# Edits to a minibinder against UPF0125 protein DZC73_14975

The target was UPF0125 protein DZC73_14975.

Target sequence: MASADIRVVVAYSPGPRVVDQVDLVLPAGATVLEALQASGVIDRHPEIDPTQAKLGVWGKLRQPGDVLRDADRVEVYRPLKVDPKEARRQRYQSHRETVKAREAQKKARESH

Starting binder sequence: SDEEFEEFLDNFEAGGPFADFESFKRILIASMKRYGIEASPAQLRRYLRAGRKKYYRYYPEELQ

Co-folded model of the target and the binder:
């Protein structure tokens, strides 16, 4: 009698104004990870690294094993979790690493 | 209290997954209810203003 299903939402935004959102019905006691797996969101978005992805419920970080409540919104967050100033720094560093990798790959090809 | 909200907002993931600012507001309000952050109408106005500021740090191109 006390074991009722819960209704949850799983959401991910791959870019501005775009949200992949799935409504699910799961058994009471379902976890964040179980909702993610049932939603297929990780599979649909190859940029998500399932070993490093930040997860949350209603905007707060949670762990994959955390138990959900009815009406919870499970969220997968984009890899860049910083304010605009820090995000600008990270994009600059990532750009430099991409340039270095491209230059190294070019050198390797030319040597062989 | 204002102190509780400030800590809450610091930990709130303002960078998504939101389609737009209106959905961000709805989700912020729902998050406050989920995590027990109570607000008077005057507090809520201040809290949403602070939330708006945090949102546009992630999406500065959406400012008009």
């Amino acid at each position: 009698m006390a074991s009722a299903d819960i209704r949850v939402v799983v959401a991910y935004s791959p870019g501005p104004r775009v949200v992949d959102q799935v409504d699910l019905v799961l058994p009471a006691g379902a976890t964040v990870l179980e909702a993610l797996q049932a939603s297929g969101v990780i599979d649909r978005h190859p940029e998500i690294d399932p070993t490093q992805a930040k997860l949350g419920v209603w905007g707060k970080l949670r762990q994959p094993g955390d138990v959900l409540r009815d009406a919870d919104r499970v969220e997968v967050y984009r890899p860049l979790k910083v304010d605009p100033k820090e995000a600008r720094r990270q994009r600059y560093q990532s750009h430099r690493e991409t340039v270095k990798a491209r230059e190294a790959q070019k050198k390797a090809r030319e040597s062989h | 209290s204002d102190e509780e909200f400030e800590e809450f907002l610091d930990n709130f993931e303002a960078g998504g997954p939101f389609a737009d600012f209106e959905s961000f507001k709805r989700i912020l309000i729902a998050s406050m209810k989920r995590y027990g952050i109570e607000a008077s109408p005057a507090q809520l106005r201040r809290y949403l203003r602070a939330g708006r500021k945090k949102y546009y740090r992630y999406y500065p191109e959406e400012l008009q």

All structures and binding effects here were predicted computationally, and experiments might show otherwise.

## 1. A19N/Y35W/Y56D

Introducing A19N/Y35W/Y56D gave a decline in predicted binding, and the starting design was retained. In binder helix 2, Trp35 kept the hydrogen bond from Tyr35 to the target's Val57 backbone and extended its packing from Lys60 to Val57 and Arg62. Binder loop residue Asn19 settled against target Arg17, while position 56 stayed off the interface. However, the pose shifted and binder Glu13 lost its backbone hydrogen bond to target Gly59. The larger indole may have been accommodated at that bond's expense.

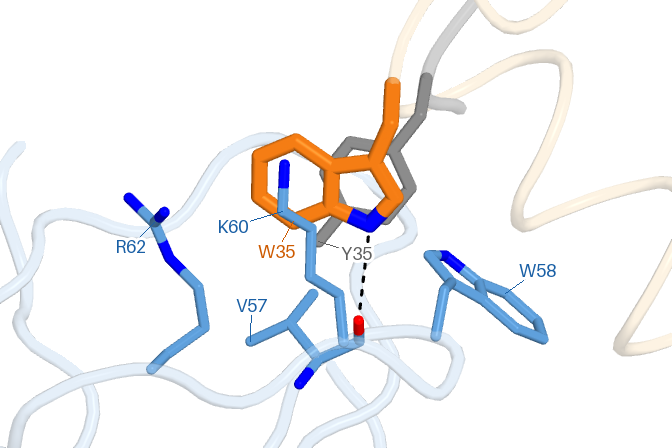
Y35W near target Val57, Trp58, Lys60 and Arg62, with the old side chain gray, the new one orange and target residues blue. The close-ups each come from a single predicted structure, whose polar contacts are dashed; the description keeps to bonds found in a majority of the models.

## 2. S31F/E61Y

According to the model, S31F/E61Y likely diminished binding. Ser31, in binder helix 2, had both touched target Trp58 and hydrogen-bonded to its backbone. Phenylalanine, which has no hydroxyl, preserved only the packing, and Tyr61 near the binder's end made no lasting contact. The binder moved and again lost its backbone bond to target Gly59, suggesting that a bulky ring fitted poorly at position 31.

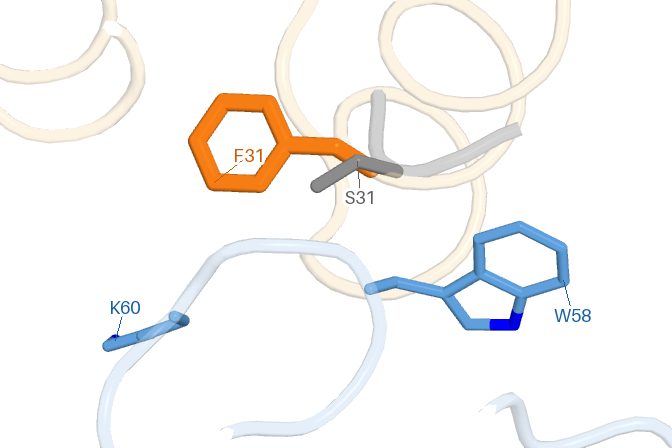
S31F beside target Trp58 and Lys60.

## 3. S23D/A30R

When S23D/A30R was applied, predicted binding went up, and this variant became the best design so far. Both edits lay in helix 2. Binder Arg30 rested against target Trp58 as alanine had, but its long, cationic side chain may have suited the aromatic surface better. Position 23 made no persistent contact before or after. Binder Arg26 now lay near target Arg73, a potential repulsion that the new aspartate might have softened. The contributions of the two edits were not separated.

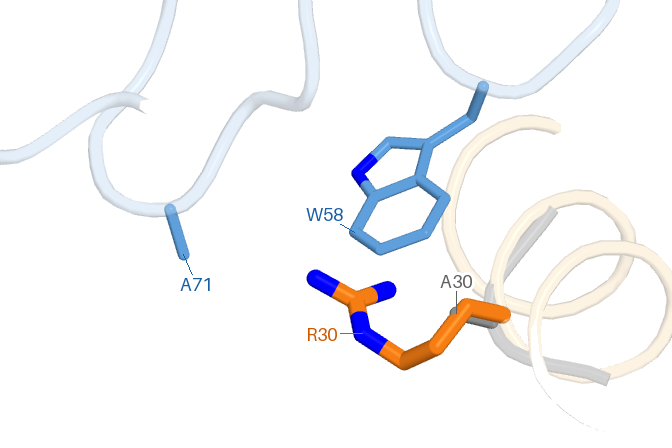
A30R with target Trp58 and Ala71.

## 4. F12M/R34L

When F12M/R34L was modeled, the complex was strongly destabilized relative to the best design so far. Arg34, in binder helix 2, had formed a salt bridge with target Asp72 and lain against Trp58 and Arg69. Leucine retained only the Trp58 contact. In the binder loop, Met12 scarcely reached target Gly59, against which Phe12 had rested, and the shifted pose broke the neighboring backbone bond. Removing a positive charge near target Arg62 and Arg69 apparently did not offset these losses.

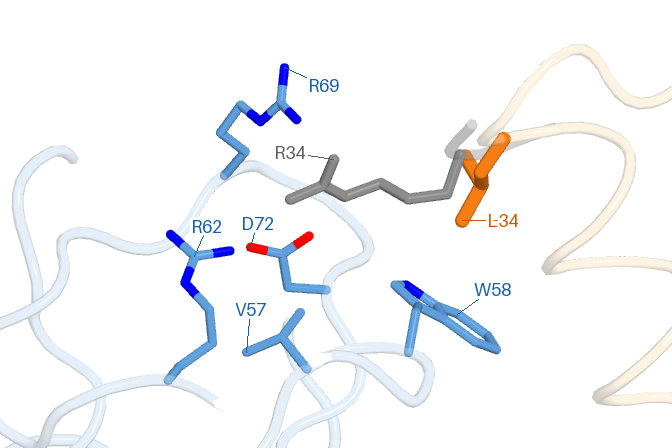
R34L among target Trp58, Arg62, Arg69 and Asp72.

## 5. F8L/S31V/R34F

The model suggested that F8L/S31V/R34F left affinity far lower than before. The variant could not be placed reliably, so its contacts were unknown. Previously, Phe8 in binder helix 1 had touched target Lys60, while binder Ser31 and Arg34 had engaged the target's Trp58 backbone and Asp72, respectively. Valine and phenylalanine could supply neither polar interaction, a plausible reason for the decline.

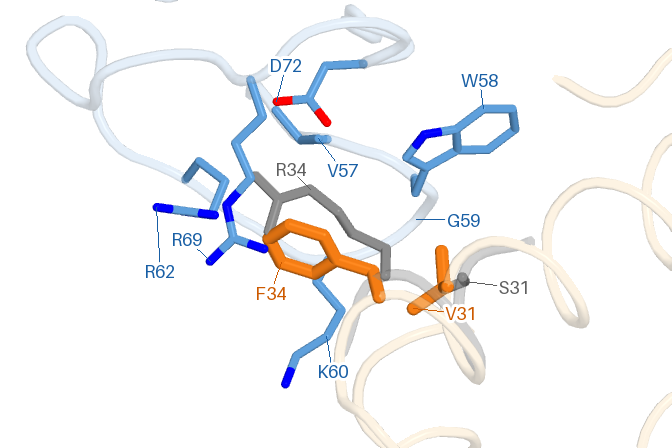
R34F and S31V laid onto the earlier design's pose, near target Trp58, Arg62, Arg69 and Asp72.

## 6. R34P/E61D

After R34P/E61D, the binder was predicted to bind much more loosely. Pro34 kept none of arginine's contacts, including the salt bridge to target Asp72, and binder Ser31 lost its hydrogen bond to target Trp58. Proline lacks the amide hydrogen that a helix uses, so it may also have distorted helix 2. Binder position 61 had no stable target contact with either acidic residue.

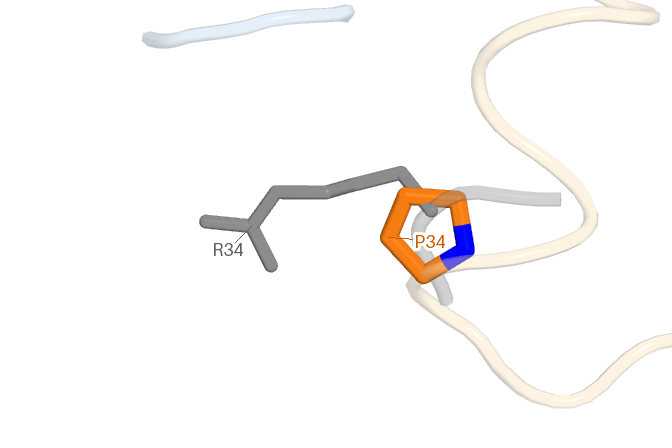
R34P, with the previous binder laid onto the new pose.

## 7. I27T/S31T

Introducing I27T/S31T produced a large decline in predicted binding, and no dependable pose emerged. In binder helix 2, Ile27 had nestled against target Trp58 and Arg73, and the smaller, more polar threonine probably covered them less well. At position 31, threonine retained a hydroxyl but added a methyl branch that might have crowded the approach to the target backbone. Either edit could have been responsible.

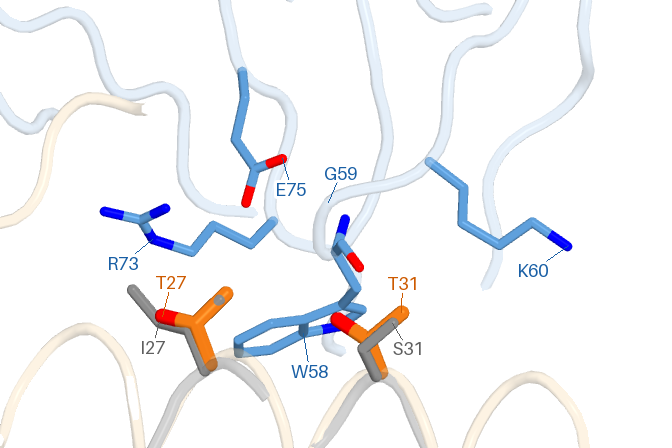
I27T/S31T laid onto the earlier design's pose, near target Trp58, Gly59, Arg73 and Glu75.

## 8. F18L/A19E/Y35V

The model indicated that F18L/A19E/Y35V likely diminished binding substantially. Binder Tyr35 had hydrogen-bonded to the target's Val57 backbone and lain against Trp58 and Lys60. Valine, short and without a hydroxyl, maintained none of this, and the pose changed. Binder loop positions 18 and 19 only grazed the target before and after, leaving the tyrosine's removal as the most visible explanation.

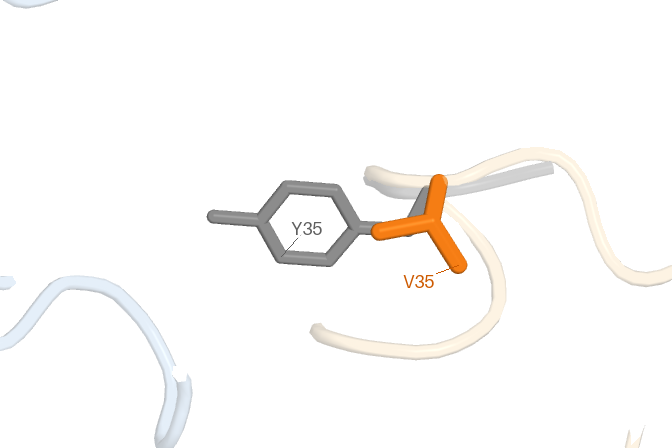
Y35V, with the previous binder superimposed on the new pose.

## 9. A19L/L28F/R57E

With A19L/L28F/R57E applied, predicted binding rose, and these edits were carried forward alongside S23D/A30R. Where binder Ala19 had only brushed the target, leucine packed against Arg17, plausibly using the nonpolar stretch of that side chain. Binder Tyr59 also gained a hydrogen bond to target Arg78. Positions 28 in helix 2 and 57 in helix 3 made no steady target contact, so any contribution was presumably indirect, through internal packing or overall charge.

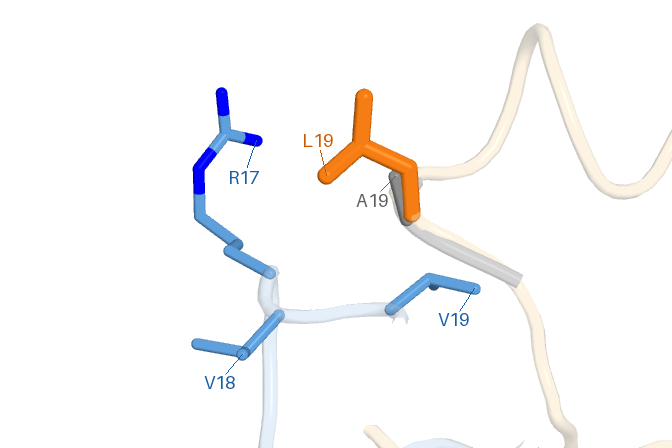
A19L near target Arg17, Val18 and Val19, with the previous binder laid onto the new pose.

## 10. L9I/E13D

When L9I/E13D was modeled, the complex was markedly destabilized. In the binder loop, Asp13 preserved the backbone bond to target Gly59 and the contact with Tyr77, but lost glutamate's packing against Gly59 and Leu61. In the altered pose it also lay near the like-charged target Glu86. Position 9 in helix 1 remained off the interface. Glutamate's extra methylene therefore seemed to matter even when charge was conserved.

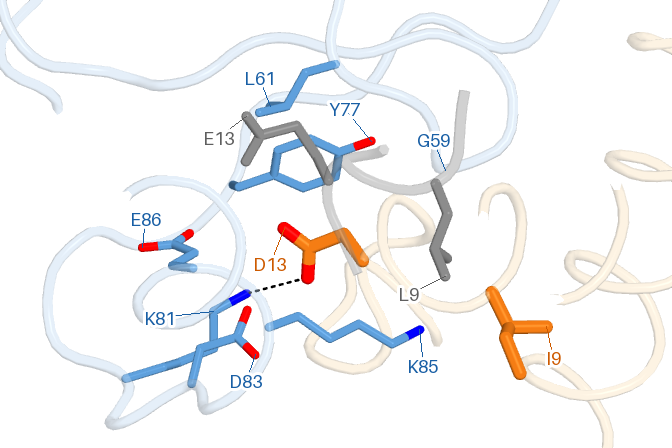
E13D and L9I with target Gly59, Leu61, Tyr77 and Glu86.

## 11. D23L/S31D/E57N

The model suggested that D23L/S31D/E57N left affinity much lower, and it found no trustworthy arrangement for the complex. Unlike binder Ser31, a charged aspartate could not donate a hydrogen bond to the target's Trp58 backbone and would probably be costly to bury. Binder Asp23 had only skimmed target Arg73, and binder Glu57 had made no lasting contact, although losing their charges could also have contributed.

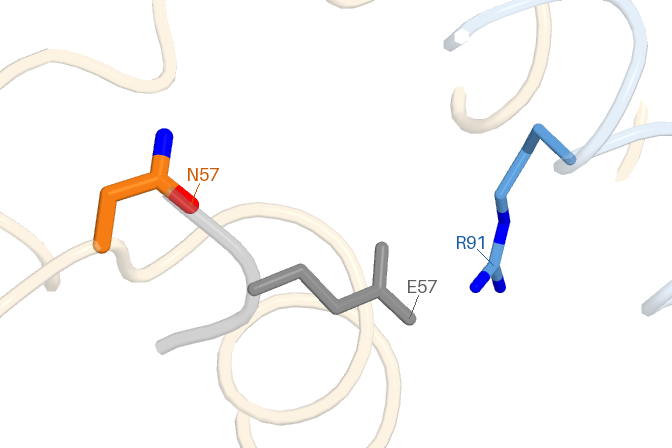
E57N laid onto the earlier design's pose, with target Arg91.

## 12. D10E/Y59H

After D10E/Y59H, the binder was expected to bind far more loosely. Tyr59, in the binder's terminal loop, had touched target Pro16 and hydrogen-bonded to Arg78, and the shorter histidine did neither. Position 10 in helix 1 had no regular target partner in either form. The binder repositioned, making new contacts through Phe8, Asn11 and Phe12, while its Glu13 disengaged from target Gly59 and Leu61. The new packing apparently failed to compensate.

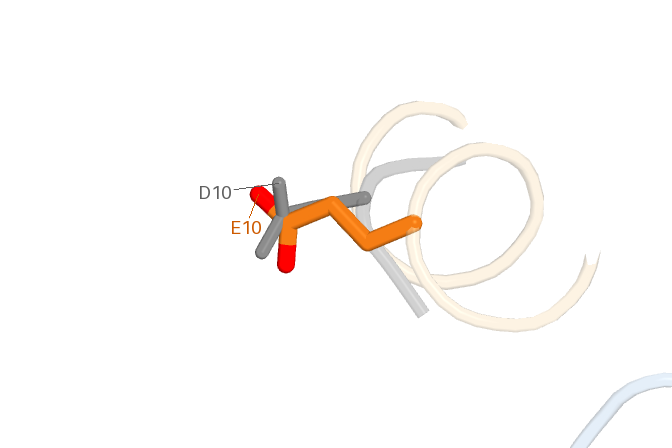
D10E, with the previous binder laid onto the new pose.

## 13. P17V/L19M

Introducing P17V/L19M brought a steep decline in predicted binding. Binder loop residue Pro17 had fitted against target Ala11, Tyr12, Ser13, Glu75 and Tyr77. Valine kept the backbone hydrogen bond to target Arg73 but lost the packing on Ala11 through Ser13. Because binder Met19 still met target Arg17, the likelier cause was the loss of proline's compact ring and its restraint on the loop.

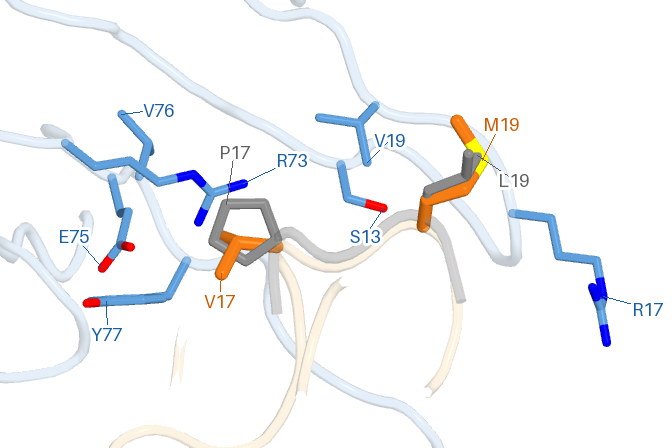
P17V/L19M with target Ser13, Arg17, Arg73, Glu75 and Tyr77.

## 14. L19Q/I27L

By the model's account, L19Q/I27L likely diminished binding. Binder Gln19 stayed against target Arg17 and added a hydrogen bond to its backbone, while binder Leu27 met target Trp58 and Arg73 as isoleucine had. The contacts thus did not explain the result. The cost of desolvating glutamine, or a subtly poorer fit from leucine's different branching, remained possibilities.

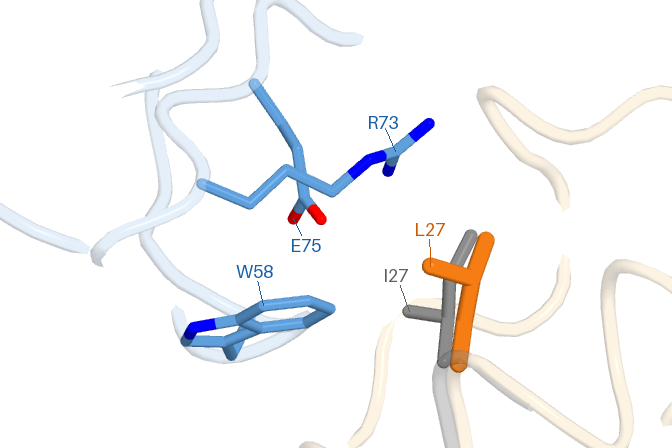
I27L beside target Trp58, Arg73 and Glu75.

## 15. P17L/I27E/R34E

When P17L/I27E/R34E was applied, predicted binding fell sharply, and the binder's placement became uncertain. The variant removed the proline that had fitted near target Tyr77, put a charge where isoleucine had covered target Trp58, and reversed the charge facing target Asp72. Although target Arg62, Arg69 and Arg73 had been nearby, the new glutamates apparently could not exploit them enough to compensate.

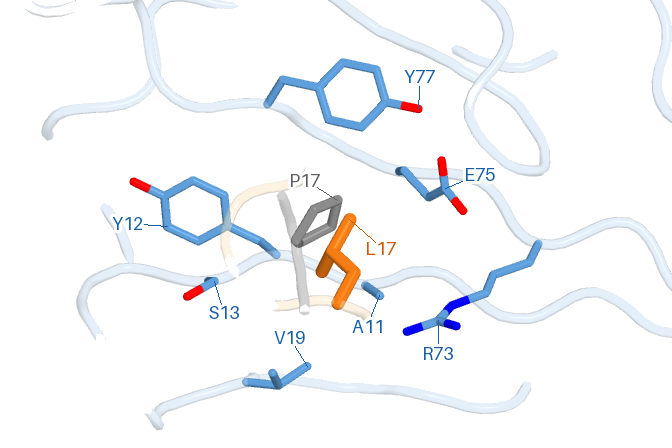
P17L with target Ala11, Tyr12, Ser13, Glu75 and Tyr77.

## 16. D20Q/Y35I

When D20Q/Y35I was modeled, the complex was greatly destabilized and had no well-defined pose. Binder loop residue Asp20 had made only glancing contact with target Arg17, whereas binder Tyr35 had lain across target Val57, Trp58 and Lys60. Like valine earlier, isoleucine lacked the reach and hydrogen-bond donor to engage the Val57 backbone, suggesting that hydrophobicity alone was insufficient here.

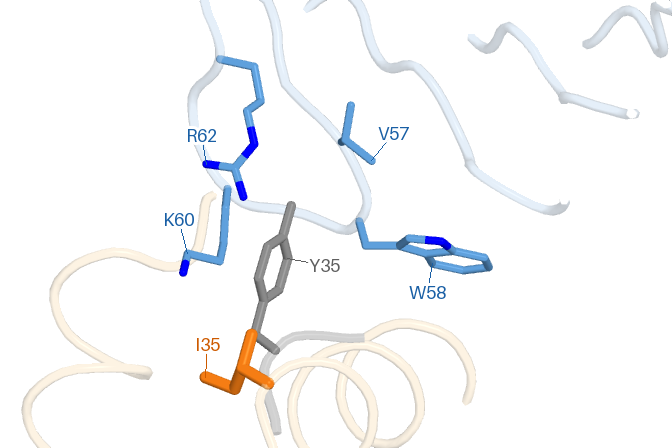
Y35I with target Val57, Trp58, Lys60 and Arg62.

## 17. A14F/G15N

The model suggested that A14F/G15N left affinity higher than before, and both loop edits joined the best design so far. Binder Gly15 had hardly touched target Arg78, but asparagine hydrogen-bonded to its backbone. Meanwhile, binder Tyr59 gave up its own bond to that residue. Phe14, like alanine, made no persistent target contact. The new hydrogen bond was the most direct explanation, although phenylalanine might have helped shape the loop.

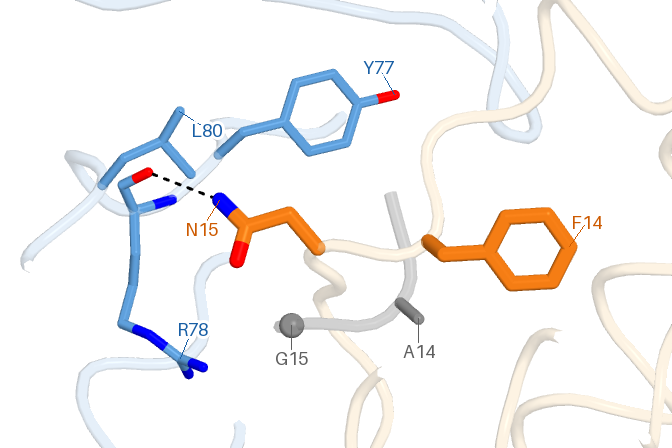
G15N and A14F near target Tyr77, Arg78 and Leu80.

## 18. E57K/Y59Q

After E57K/Y59Q, the binder was predicted to bind more loosely. Binder Tyr59 by now only brushed target Arg78, and neither Gln59 nor Lys57 held a target contact. Binder Arg34 also no longer lay close to the like-charged target Arg62. These changes did not account for the decline, though added positive charge may have been unfavorable against this arginine-rich site.

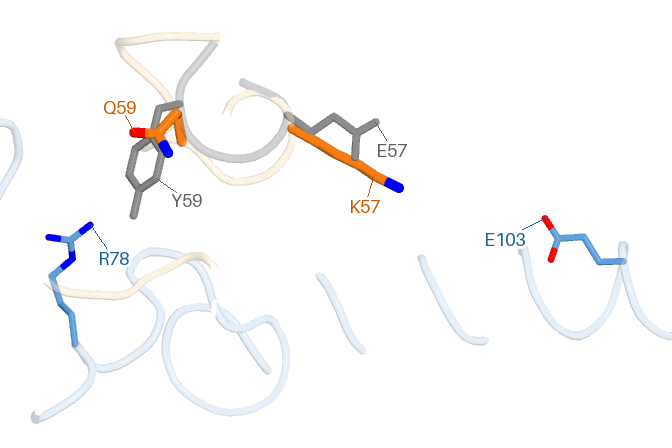
E57K/Y59Q with target Arg78 and Glu103.

## 19. F18D/E57S

Introducing F18D/E57S led to a large decline in predicted binding. Binder Asp18, like phenylalanine, touched the target only lightly, position 57 stayed out of contact, and binder Leu19 even gained packing against target Val18 and Val19. The interface offered no clear explanation. Since both variants that replaced Phe18 fared poorly, its ring may have supported the binder loop from within.

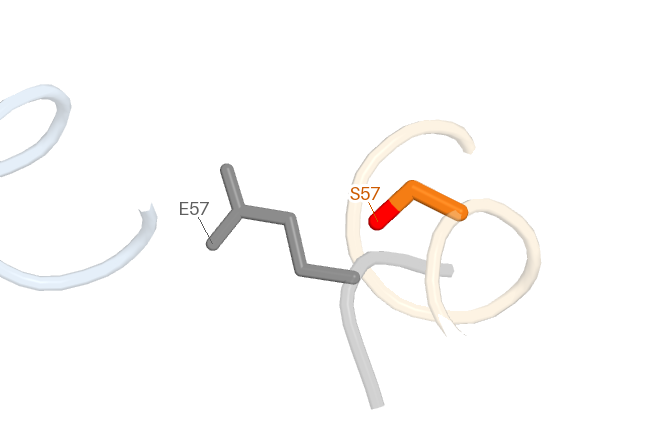
E57S, with the previous binder superimposed on the new pose.

## The final design and what the predictions favored

The best design overall was variant 17, which carried A14F/G15N/A19L/S23D/L28F/A30R/R57E. It was predicted to bind far better than the starting design, with a confidently modeled interface.

Final binder sequence: SDEEFEEFLDNFEFNGPFLDFEDFKRIFIRSMKRYGIEASPAQLRRYLRAGRKKYYEYYPEELQ

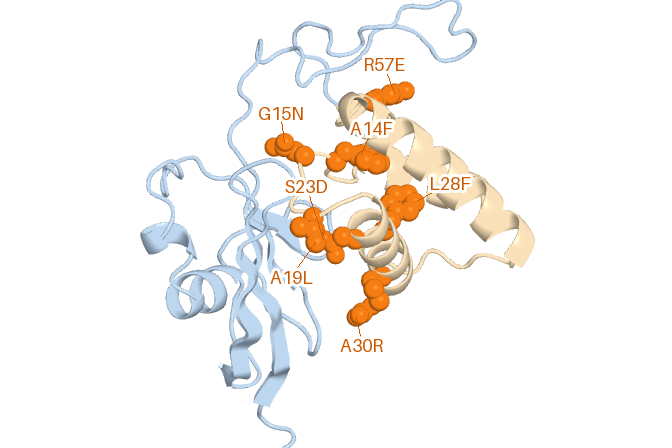
The final complex, with the target pale blue, the binder pale orange and side chains that differ from the start as orange spheres.

The predictions favored an interface carried by binder helix 2 and the preceding loop, although every variant combined edits and individual preferences remained inferences. On the helix, they favored hydrophobic Ile27 and long Arg30 against target Trp58, a small serine at 31 to bond to its backbone, and Arg34 to pair with target Asp72. Position 35 was best served by tyrosine, whose ring covered target Lys60 and which could hydrogen-bond to the Val57 backbone and Arg62.

In the loop, they favored Phe12 and the full length of Glu13 against target Gly59, a hydrogen-bonding Asn15 at the target's Arg78 backbone, rigid Pro17 between target Ala11 and Tyr77, and nonpolar Leu19 against target Arg17. Binder Phe18, Glu57 and Tyr59 appeared worth retaining despite little direct contact.

The predictions disfavored variants with bulk, branching or charge at binder position 31, polar residues at 27, replacements for Pro17 or Arg34, or aliphatic residues at 35. Even conservative edits such as E13D, I27L and Y35W appeared in variants with weaker predicted binding, and extra packing did not pay when the backbone bond to target Gly59 was lost.